Design review of a minibinder against a STAS/SEC14 domain-containing protein

The target, a STAS/SEC14 domain-containing protein from Cytophagales, had this sequence: MMVSRPTRIYFENLVGSLLEHPDGYAIVQYNAGKRILTDLQAFLTHASQLLRTRSWNKILADQSAMAPFTEEESTWIKQYWLARSEQPIFGAIVLPEDVFARLSVNNLVSEAESAALTYRVFDNTIDAAAWLHTQS

The starting binder, 65 residues long, had this one: SNMTRQELFDKYYPEIIELAKQSGDPELVEQLANLAEWLFDNISDPERLERRFKKMIEQIRKRLQ

The two are predicted to dock like this:
């Protein structure tokens, strides 16, 4: 068995953890449970900062434990994704196990694809990482 | 389970649709139907597929309480 290189925690708060993967992508791992909007805003702002600082364009968003996005959260995220104008991001999204959280994510990413996000959804992290490896 | 993916779809999809209709929200019914169809199209392992369909049913029932 090959030993995988370690990931490194870049930032974390109550929303989740941002990890640096040694293959040059960010892992955005969401915690379960209720969120406060300002914590989500800080979490995603740090995710954008990580990508910019490392000159990375790939995200693995592990939303498997995530509670549904609220309408207020969805609105802010749409405005955030639409504000990114420098380069497209490849997003591999591991969908929430909670059905209604899945619906909120599906609705959100379908609206974001035409802006600056090239995305694909998955049911597990293995397939998500494999897809990211095929992106340039 | 020893069921094929098609047999699992034939078993669970009608139950998911009937439960979704109890919400009284046609848009939600469409969204849940699309999700069930996506799971069928994108999960090749029948055991994983059955777990996801059962989870859908459980969670739709919980929301309707």
């Amino acid at each position: 068995m090959m030993v995988s290189r370690p990931t490194r925690i870049y930032f974390e708060n109550l929303v989740g953890s941002l990890l640096e993967h040694p293959d040059g992508y960010a892992i955005v791992q969401y915690n379960a449970g209720k969120r406060i909007l300002t914590d989500l805003q800080a979490f995603l702002t740090h995710a954008s900062q990580l990508l910019r600082t490392r000159s990375w364009n790939k995200i693995l968003a592990d939303q498997s434990a995530m509670a549904p996005f609220t309408e207020e959260e969805s609105t802010w995220i749409k405005q955030y994704w639409l504000a990114r104008s420098e380069q497209p991001i490849f997003g591999a999204i591991v969908l929430p196990e909670d059905v209604f959280a899945r619906l909120s994510v599906n609705n959100l990413v379908s609206e974001a694809e035409s802006a600056a996000l090239t995305y694909r959804v998955f049911d597990n992290t293995i397939d998500a990482a494999a897809w990211l490896h095929t992106q340039s | 389970s020893n069921m094929t993916r098609q047999e699992l779809f034939d078993k669970y999809y009608p139950e998911i649709i009937e439960l979704a209709k109890q919400s009284g929200d046609p848009e939600l019914v469409e969204q849940l139907a699309n999700l069930a169809e996506w799971l069928f199209d994108n999960i090749s392992d029948p055991e994983r597929l059955e777990r996801r369909f059962k989870k859908m049913i459980e969670q739709i029932r919980k929301r309707l309480q």

The site combined a target helix bearing Val99, Phe100, Arg102 and Leu103 with nearby strand and loop residues. On the binder's second helix, Leu28 lay against target Phe100, Gln31 and Leu32 against target Leu103, Leu35 against target Val99 and Arg102, and Trp38 against target Leu95, Val121 and Phe122. Binder Ile43, in a loop, touched target Asp123, which formed salt bridges with Arg48 and Arg52 of the binder's third helix. Further along that helix, Met56, Gln59 and Arg63 met the target stretch from Asp98 to Phe100. All structures and outcomes here were computed, and none was tested by experiment.

Carrying leucine in place of Gln31, arginine in place of Leu35 and leucine in place of Arg48, the binder was predicted to be weaker than the baseline, meaning the best design so far. The mutant could not be placed reliably on the target. Arginine at binder position 35 would have put a positive charge beside target Arg102, a plausible penalty, though it was not tested alone.

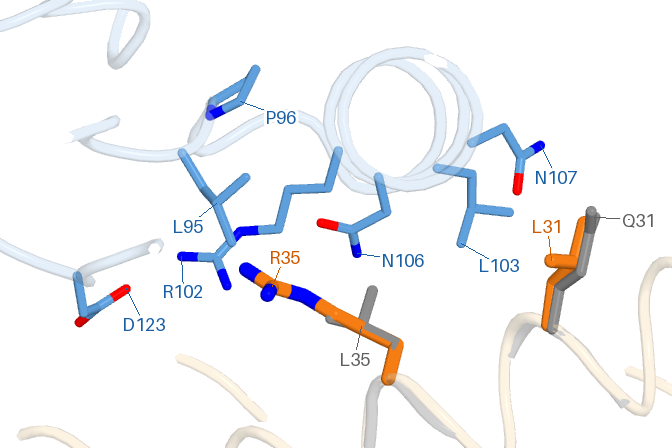
Arginine in place of Leu35 and leucine in place of Gln31, laid onto the earlier pose near target Arg102 and Leu103, with old side chains gray, new ones orange and target residues blue. These views use one predicted model apiece and draw its polar contacts as dashes; some don't hold up in repeat predictions, and the text doesn't count them.

The computed effect of valine in place of Arg48 was neutral. The salt bridge to target Asp123 disappeared, and the short valine found no lasting partner. That bridge seemed dispensable, perhaps because binder Arg52 also paired with the aspartate. The baseline kept its arginine.

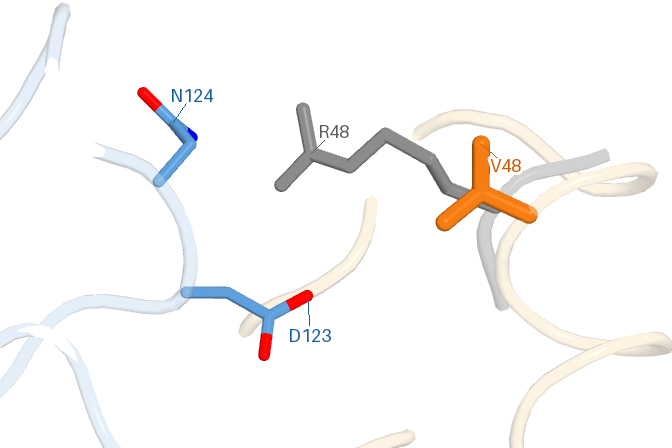
Valine in place of Arg48, with target Asp123 and Asn124.

When glutamine in place of Leu28, isoleucine in place of Arg48 and leucine in place of Arg63 were introduced, predicted binding declined. No dependable binding mode emerged. Binder Leu28 and Arg63 had both rested against target Phe100, so poorer cover for that ring was a possible cause, although the mutations could not be judged separately.

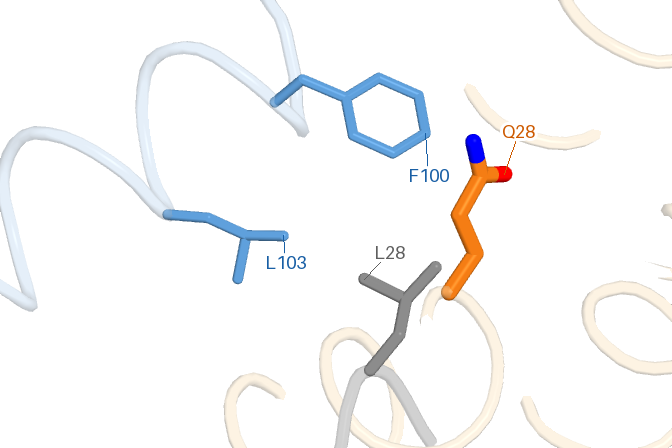
Glutamine in place of Leu28, with target Phe100 and Leu103.

The mutant with lysine in place of Ile43 was expected to bind on par with the baseline. The isoleucine had touched target Asp123, whereas the lysine formed no persistent contact despite its complementary charge. An opposite charge nearby was evidently not enough to make a salt bridge, and the mutation was set aside.

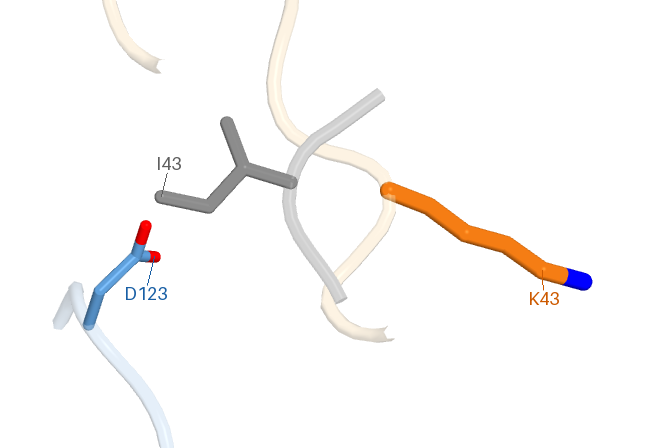
Lysine in place of Ile43, with target Asp123.

With tryptophan in place of Leu32, threonine in place of Ile43 and lysine in place of Gln59, the binder was modelled as weaker than the baseline. Its position on the target became uncertain. Tryptophan may have been too large beside target Leu103, or lysine may have failed to reproduce the glutamine's hydrogen bond to the backbone of target Val99. The starting design remained the baseline.

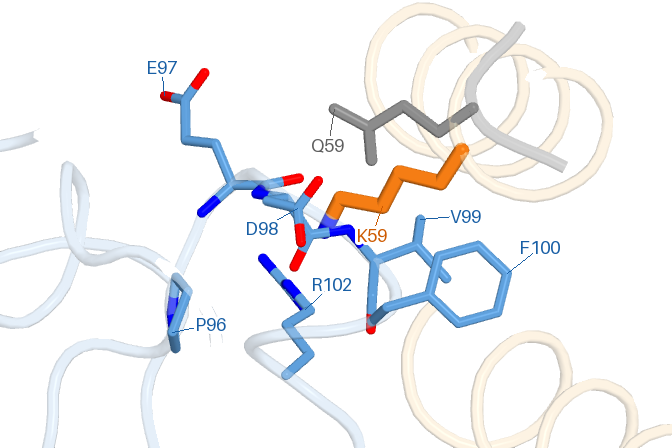
Lysine in place of Gln59, laid onto the earlier pose near target Asp98, Val99 and Phe100.

The effect of asparagine in place of Gln59 on predicted binding was strongly positive. The glutamine had lain against target Asp98 and Val99 and hydrogen-bonded to the Val99 backbone. Asparagine, one methylene shorter, kept that bond while fitting against target Val99 and Phe100. Elsewhere, binder Arg52 left the like charge of target Arg102, met target Leu95 and hydrogen-bonded to the backbone of target Pro96, while binder Lys55 reached target Glu97. The shorter amide may have let the third helix seat more snugly. This mutant became the baseline.

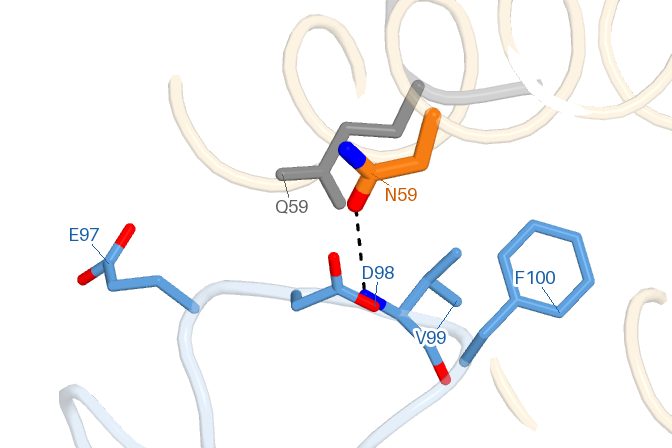
Asparagine in place of Gln59, with target Glu97, Asp98, Val99 and Phe100.

When phenylalanine in place of Leu39 was introduced, modelled binding fell sharply. The leucine had only grazed target Leu95, and the new ring lay against target Arg102. Binder Arg52 was again close to that positive charge, and it lost its contacts with target Leu95 and Pro96 and a salt bridge to target Glu97. The larger side chain may have been hard to accommodate among its neighbours.

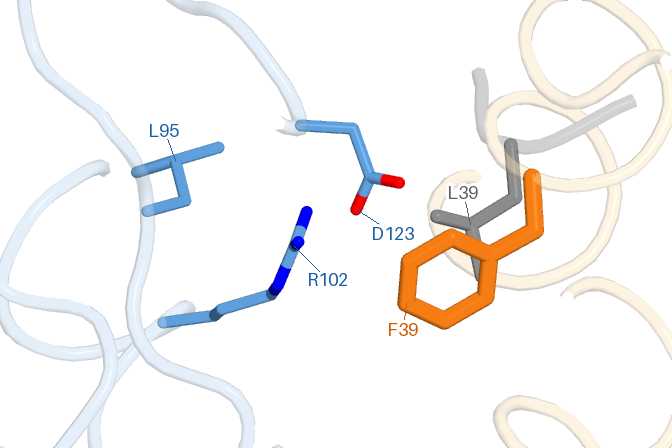
Phenylalanine in place of Leu39, with target Leu95, Arg102 and Asp123.

The mutant with lysine in place of Gln31, tyrosine in place of Phe40 and lysine in place of Arg48 was expected to bind far more weakly than the baseline. Binder Gln31 had touched target Leu103 and hydrogen-bonded to target Asn107, binder Arg48 had paired with target Asp123, and binder Phe40 had had no regular partner. Without a trustworthy model of the new complex, the contacts could not explain so large a loss.

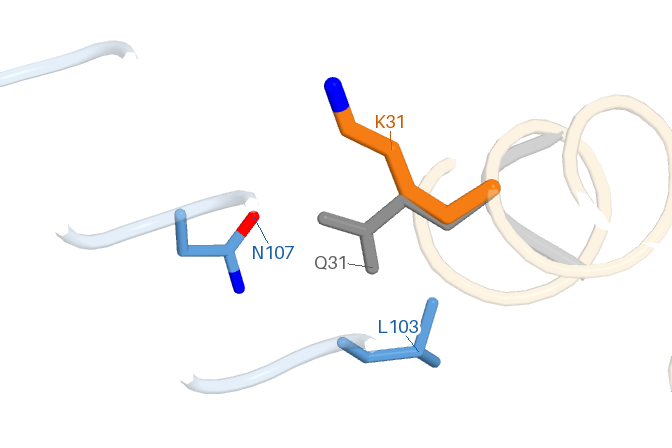
Lysine in place of Gln31, laid onto the earlier pose near target Leu103 and Asn107.

Carrying alanine in place of Leu32, the binder was predicted to be much weaker. Leucine had spanned target Val99 and Leu103, but alanine reached only Val99, and the binder shifted. Its Leu28 and Gln31 picked up contacts, while its Leu35, Trp38 and Ile43 parted from target Val99, Val121 and Asp123, respectively. The leucine's bulk apparently helped hold the second helix in register, and it stayed in the baseline.

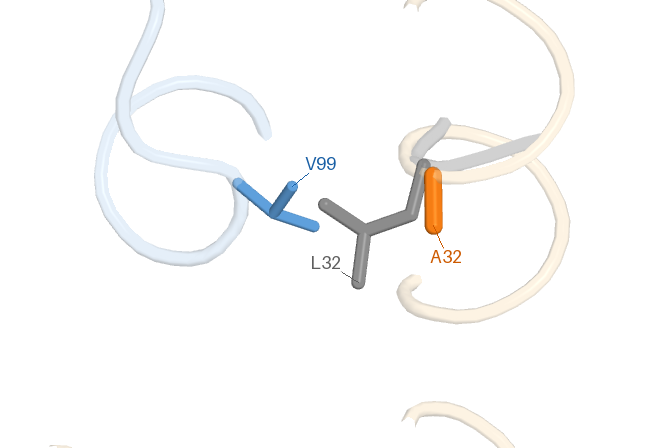
Alanine in place of Leu32 near target Val99, with the old binder laid onto the new pose.

The combined effect of isoleucine in place of Leu35, phenylalanine in place of Leu39 and alanine in place of Met56 on computed binding was positive. Binder Ile35 kept the leucine's contacts with target Val99 and Arg102 and added Leu103. Binder Phe39 again met target Arg102, and binder Ala56 only brushed target Val99, where methionine had made fuller contact. Binder Trp38 gained target Arg102 and Asp123, while binder Leu32 lost target Leu103.

Binder Arg52 gave up target Leu95 and Pro96 and approached target Arg102, just as with phenylalanine alone, so that change could not by itself explain the earlier loss. Reshaping position 35 or trimming position 56 may have made room for the ring, but neither was tested separately. All three mutations entered the baseline.

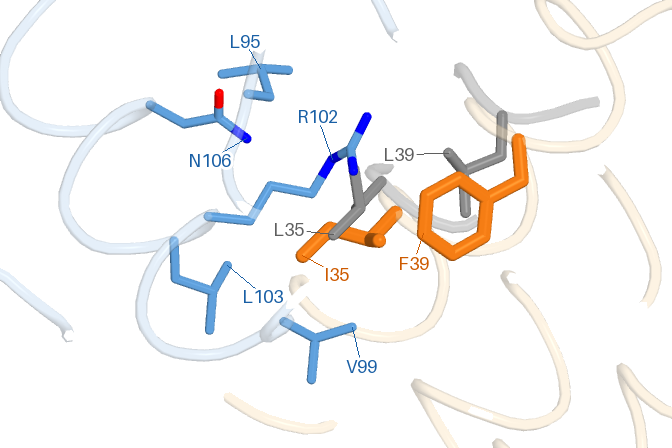
Isoleucine in place of Leu35 and phenylalanine in place of Leu39, with target Leu95, Val99, Arg102 and Leu103.

When lysine in place of Gln31 was introduced into this baseline, predicted binding held steady. Both side chains leaned on target Leu103, presumably through their methylene groups, which would make the polar tip less important. The mutation was not kept.

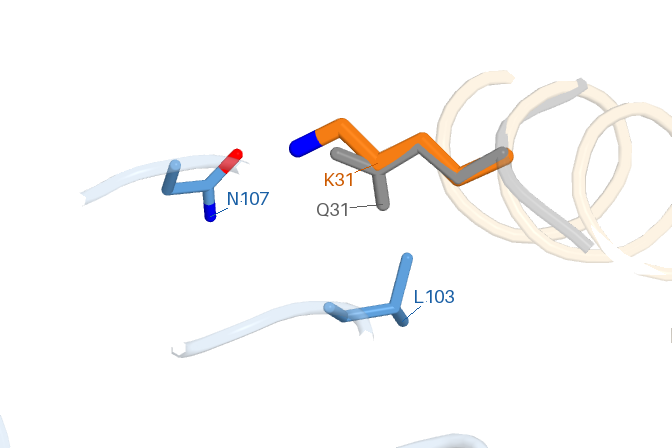
Lysine in place of Gln31, with target Leu103 and Asn107.

The mutant with lysine in place of Gln31, aspartate in place of Asn34 and lysine in place of Arg48 was expected to match the baseline, and was not adopted. Binder Lys31 still touched target Leu103, binder position 34 remained unengaged, and binder Lys48 preserved the salt bridge to target Asp123 while adding a hydrogen bond to its backbone. Both lysines had been in an earlier, much poorer mutant, which suggested that its loss involved Tyr40 or the older background.

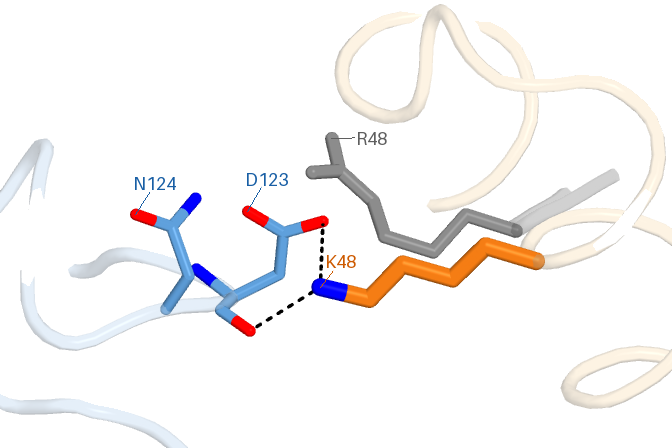
Lysine in place of Arg48, with target Asp123 and Asn124.

Carrying glutamine in place of Glu30, the binder was modelled as about equal to the baseline, which stood. Neither residue engaged the target consistently, so the lost charge probably had little bearing on the interface.

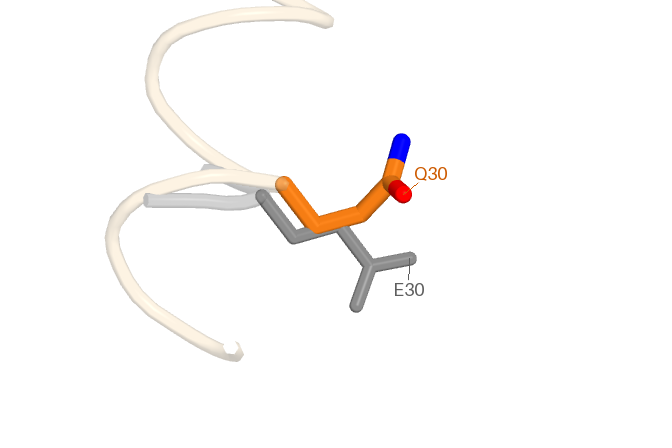
Glutamine in place of Glu30, with no target residue near enough to draw.

The predicted effect of tyrosine in place of Phe40 was neutral, and phenylalanine was retained. Neither ring held a contact with the target. Every part of the mutant combining Lys31, Tyr40 and Lys48 had now been tolerated, so its loss presumably arose from the full combination or from the baseline of that time.

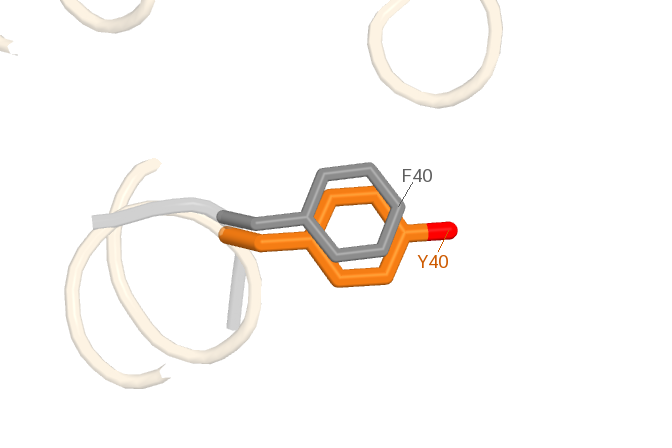
Tyrosine in place of Phe40, with no target residue close enough to show.

When alanine in place of Glu18 was introduced, computed binding stayed about level. This position lay on the binder's first helix and had no stable target partner before or after. The baseline was unchanged.

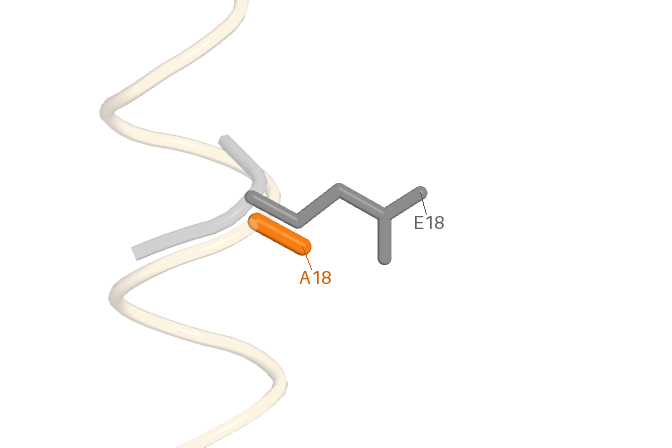
Alanine in place of Glu18, with no target residue within drawing range.

The mutant with lysine in place of Arg63 was expected to bind about as well as the baseline. Lysine rested against target Phe100 as arginine had, suggesting that either long, positively charged side chain could flank the ring. It was not carried forward.

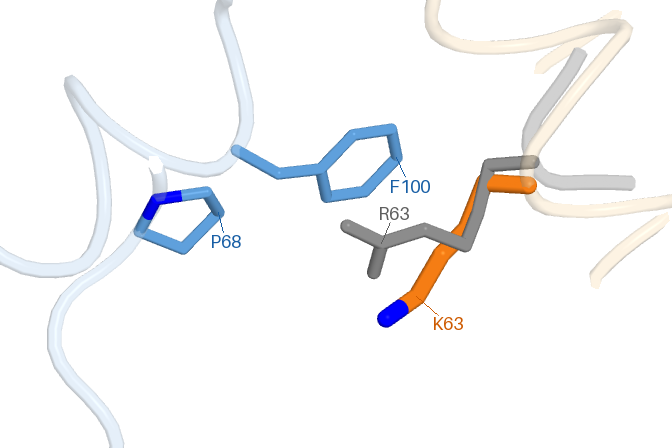
Lysine in place of Arg63, with target Pro68 and Phe100.

With arginine in place of Gln31 and glutamate in place of both Leu32 and Trp38, the binder was predicted to be far weaker. No convincing complex formed. Binder Gln31 had met target Leu103, binder Leu32 had covered target Val99, and binder Trp38 had stretched across target Arg102, Val121 and Asp123. Burying carboxylates where hydrophobic side chains had sat was probably costly, though no single mutation could be blamed.

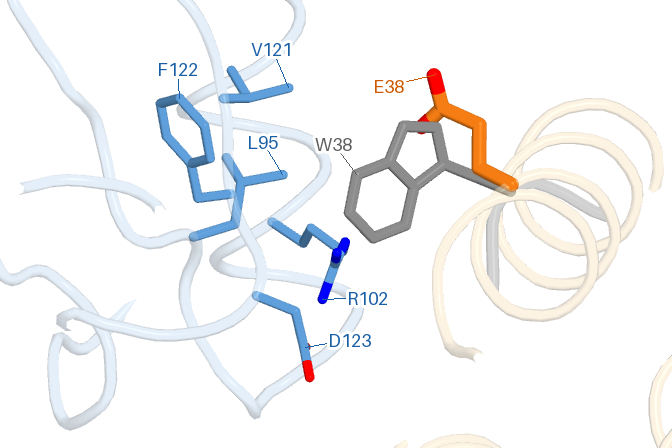
Glutamate in place of Trp38, laid onto the earlier pose near target Arg102, Val121 and Asp123.

The effect of lysine in place of Gln31, alanine in place of Phe39 and serine in place of Asn59 on modelled binding was strongly negative. The mutant's placement was unreliable. Since Lys31 alone had been neutral, suspicion fell on the other two mutations. Alanine removed the ring that had met target Arg102, and serine may have been too short to reproduce the asparagine's hydrogen bonds to target Asp98 and the Val99 backbone.

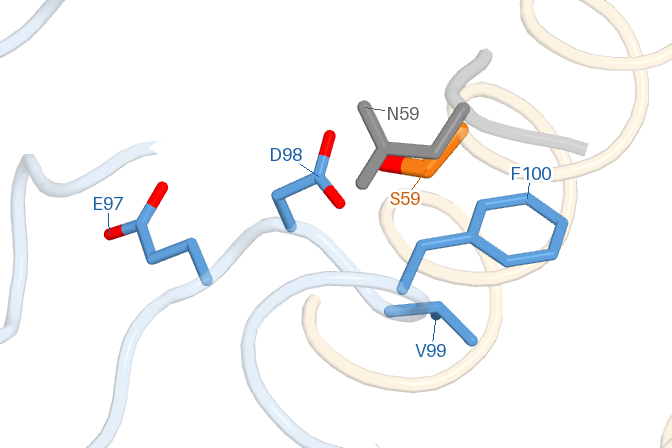
Serine in place of Asn59, laid onto the earlier pose near target Asp98, Val99 and Phe100.

The best design overall carried Ile35, Phe39, Ala56 and Asn59. It had a confidently modelled interface and was predicted to bind far better than the start. Its sequence was: SNMTRQELFDKYYPEIIELAKQSGDPELVEQLANIAEWFFDNISDPERLERRFKKAIENIRKRLQ

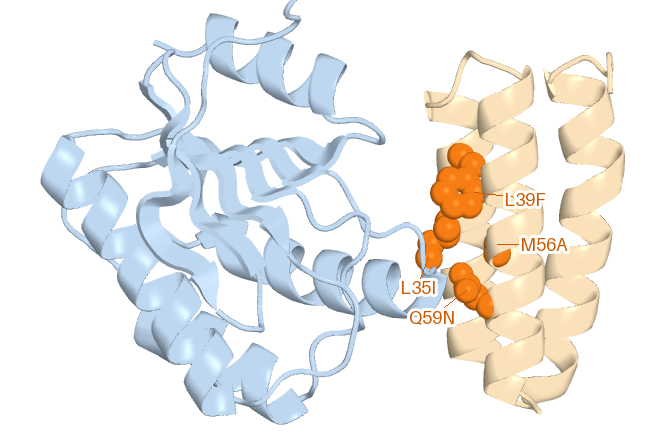
The whole final complex, with the target pale blue, the binder pale orange and the side chains that differ from the start as orange spheres.

The predictions favored hydrophobic cover for target Val99, Phe100 and Leu103, supplied by binder Leu28, Leu32, Ile35 and Ile60, with Leu32 the best supported by a single mutation. The clearest gain came from a short amide at binder position 59, hydrogen-bonded to the backbone of target Val99. Aromatic Trp38 and Phe39 on the binder lay against target Arg102, although Phe39 was favored only in company with Ile35 and Ala56. Binder Arg48 and Arg52 supplied positive charge for target Asp123, but the Arg48 bridge was dispensable in the starting design.

Binder positions 31 and 63 accepted lysine, and positions 18, 30, 34, 40 and 43 each tolerated a substitution without gain. The predictions argued against shrinking Leu32 and against enlarging position 39 on its own. Less certainly, because those mutations came in groups, they disfavored polar or charged residues at binder positions 28, 32, 35 and 38, tryptophan at 32, and lysine or serine at 59.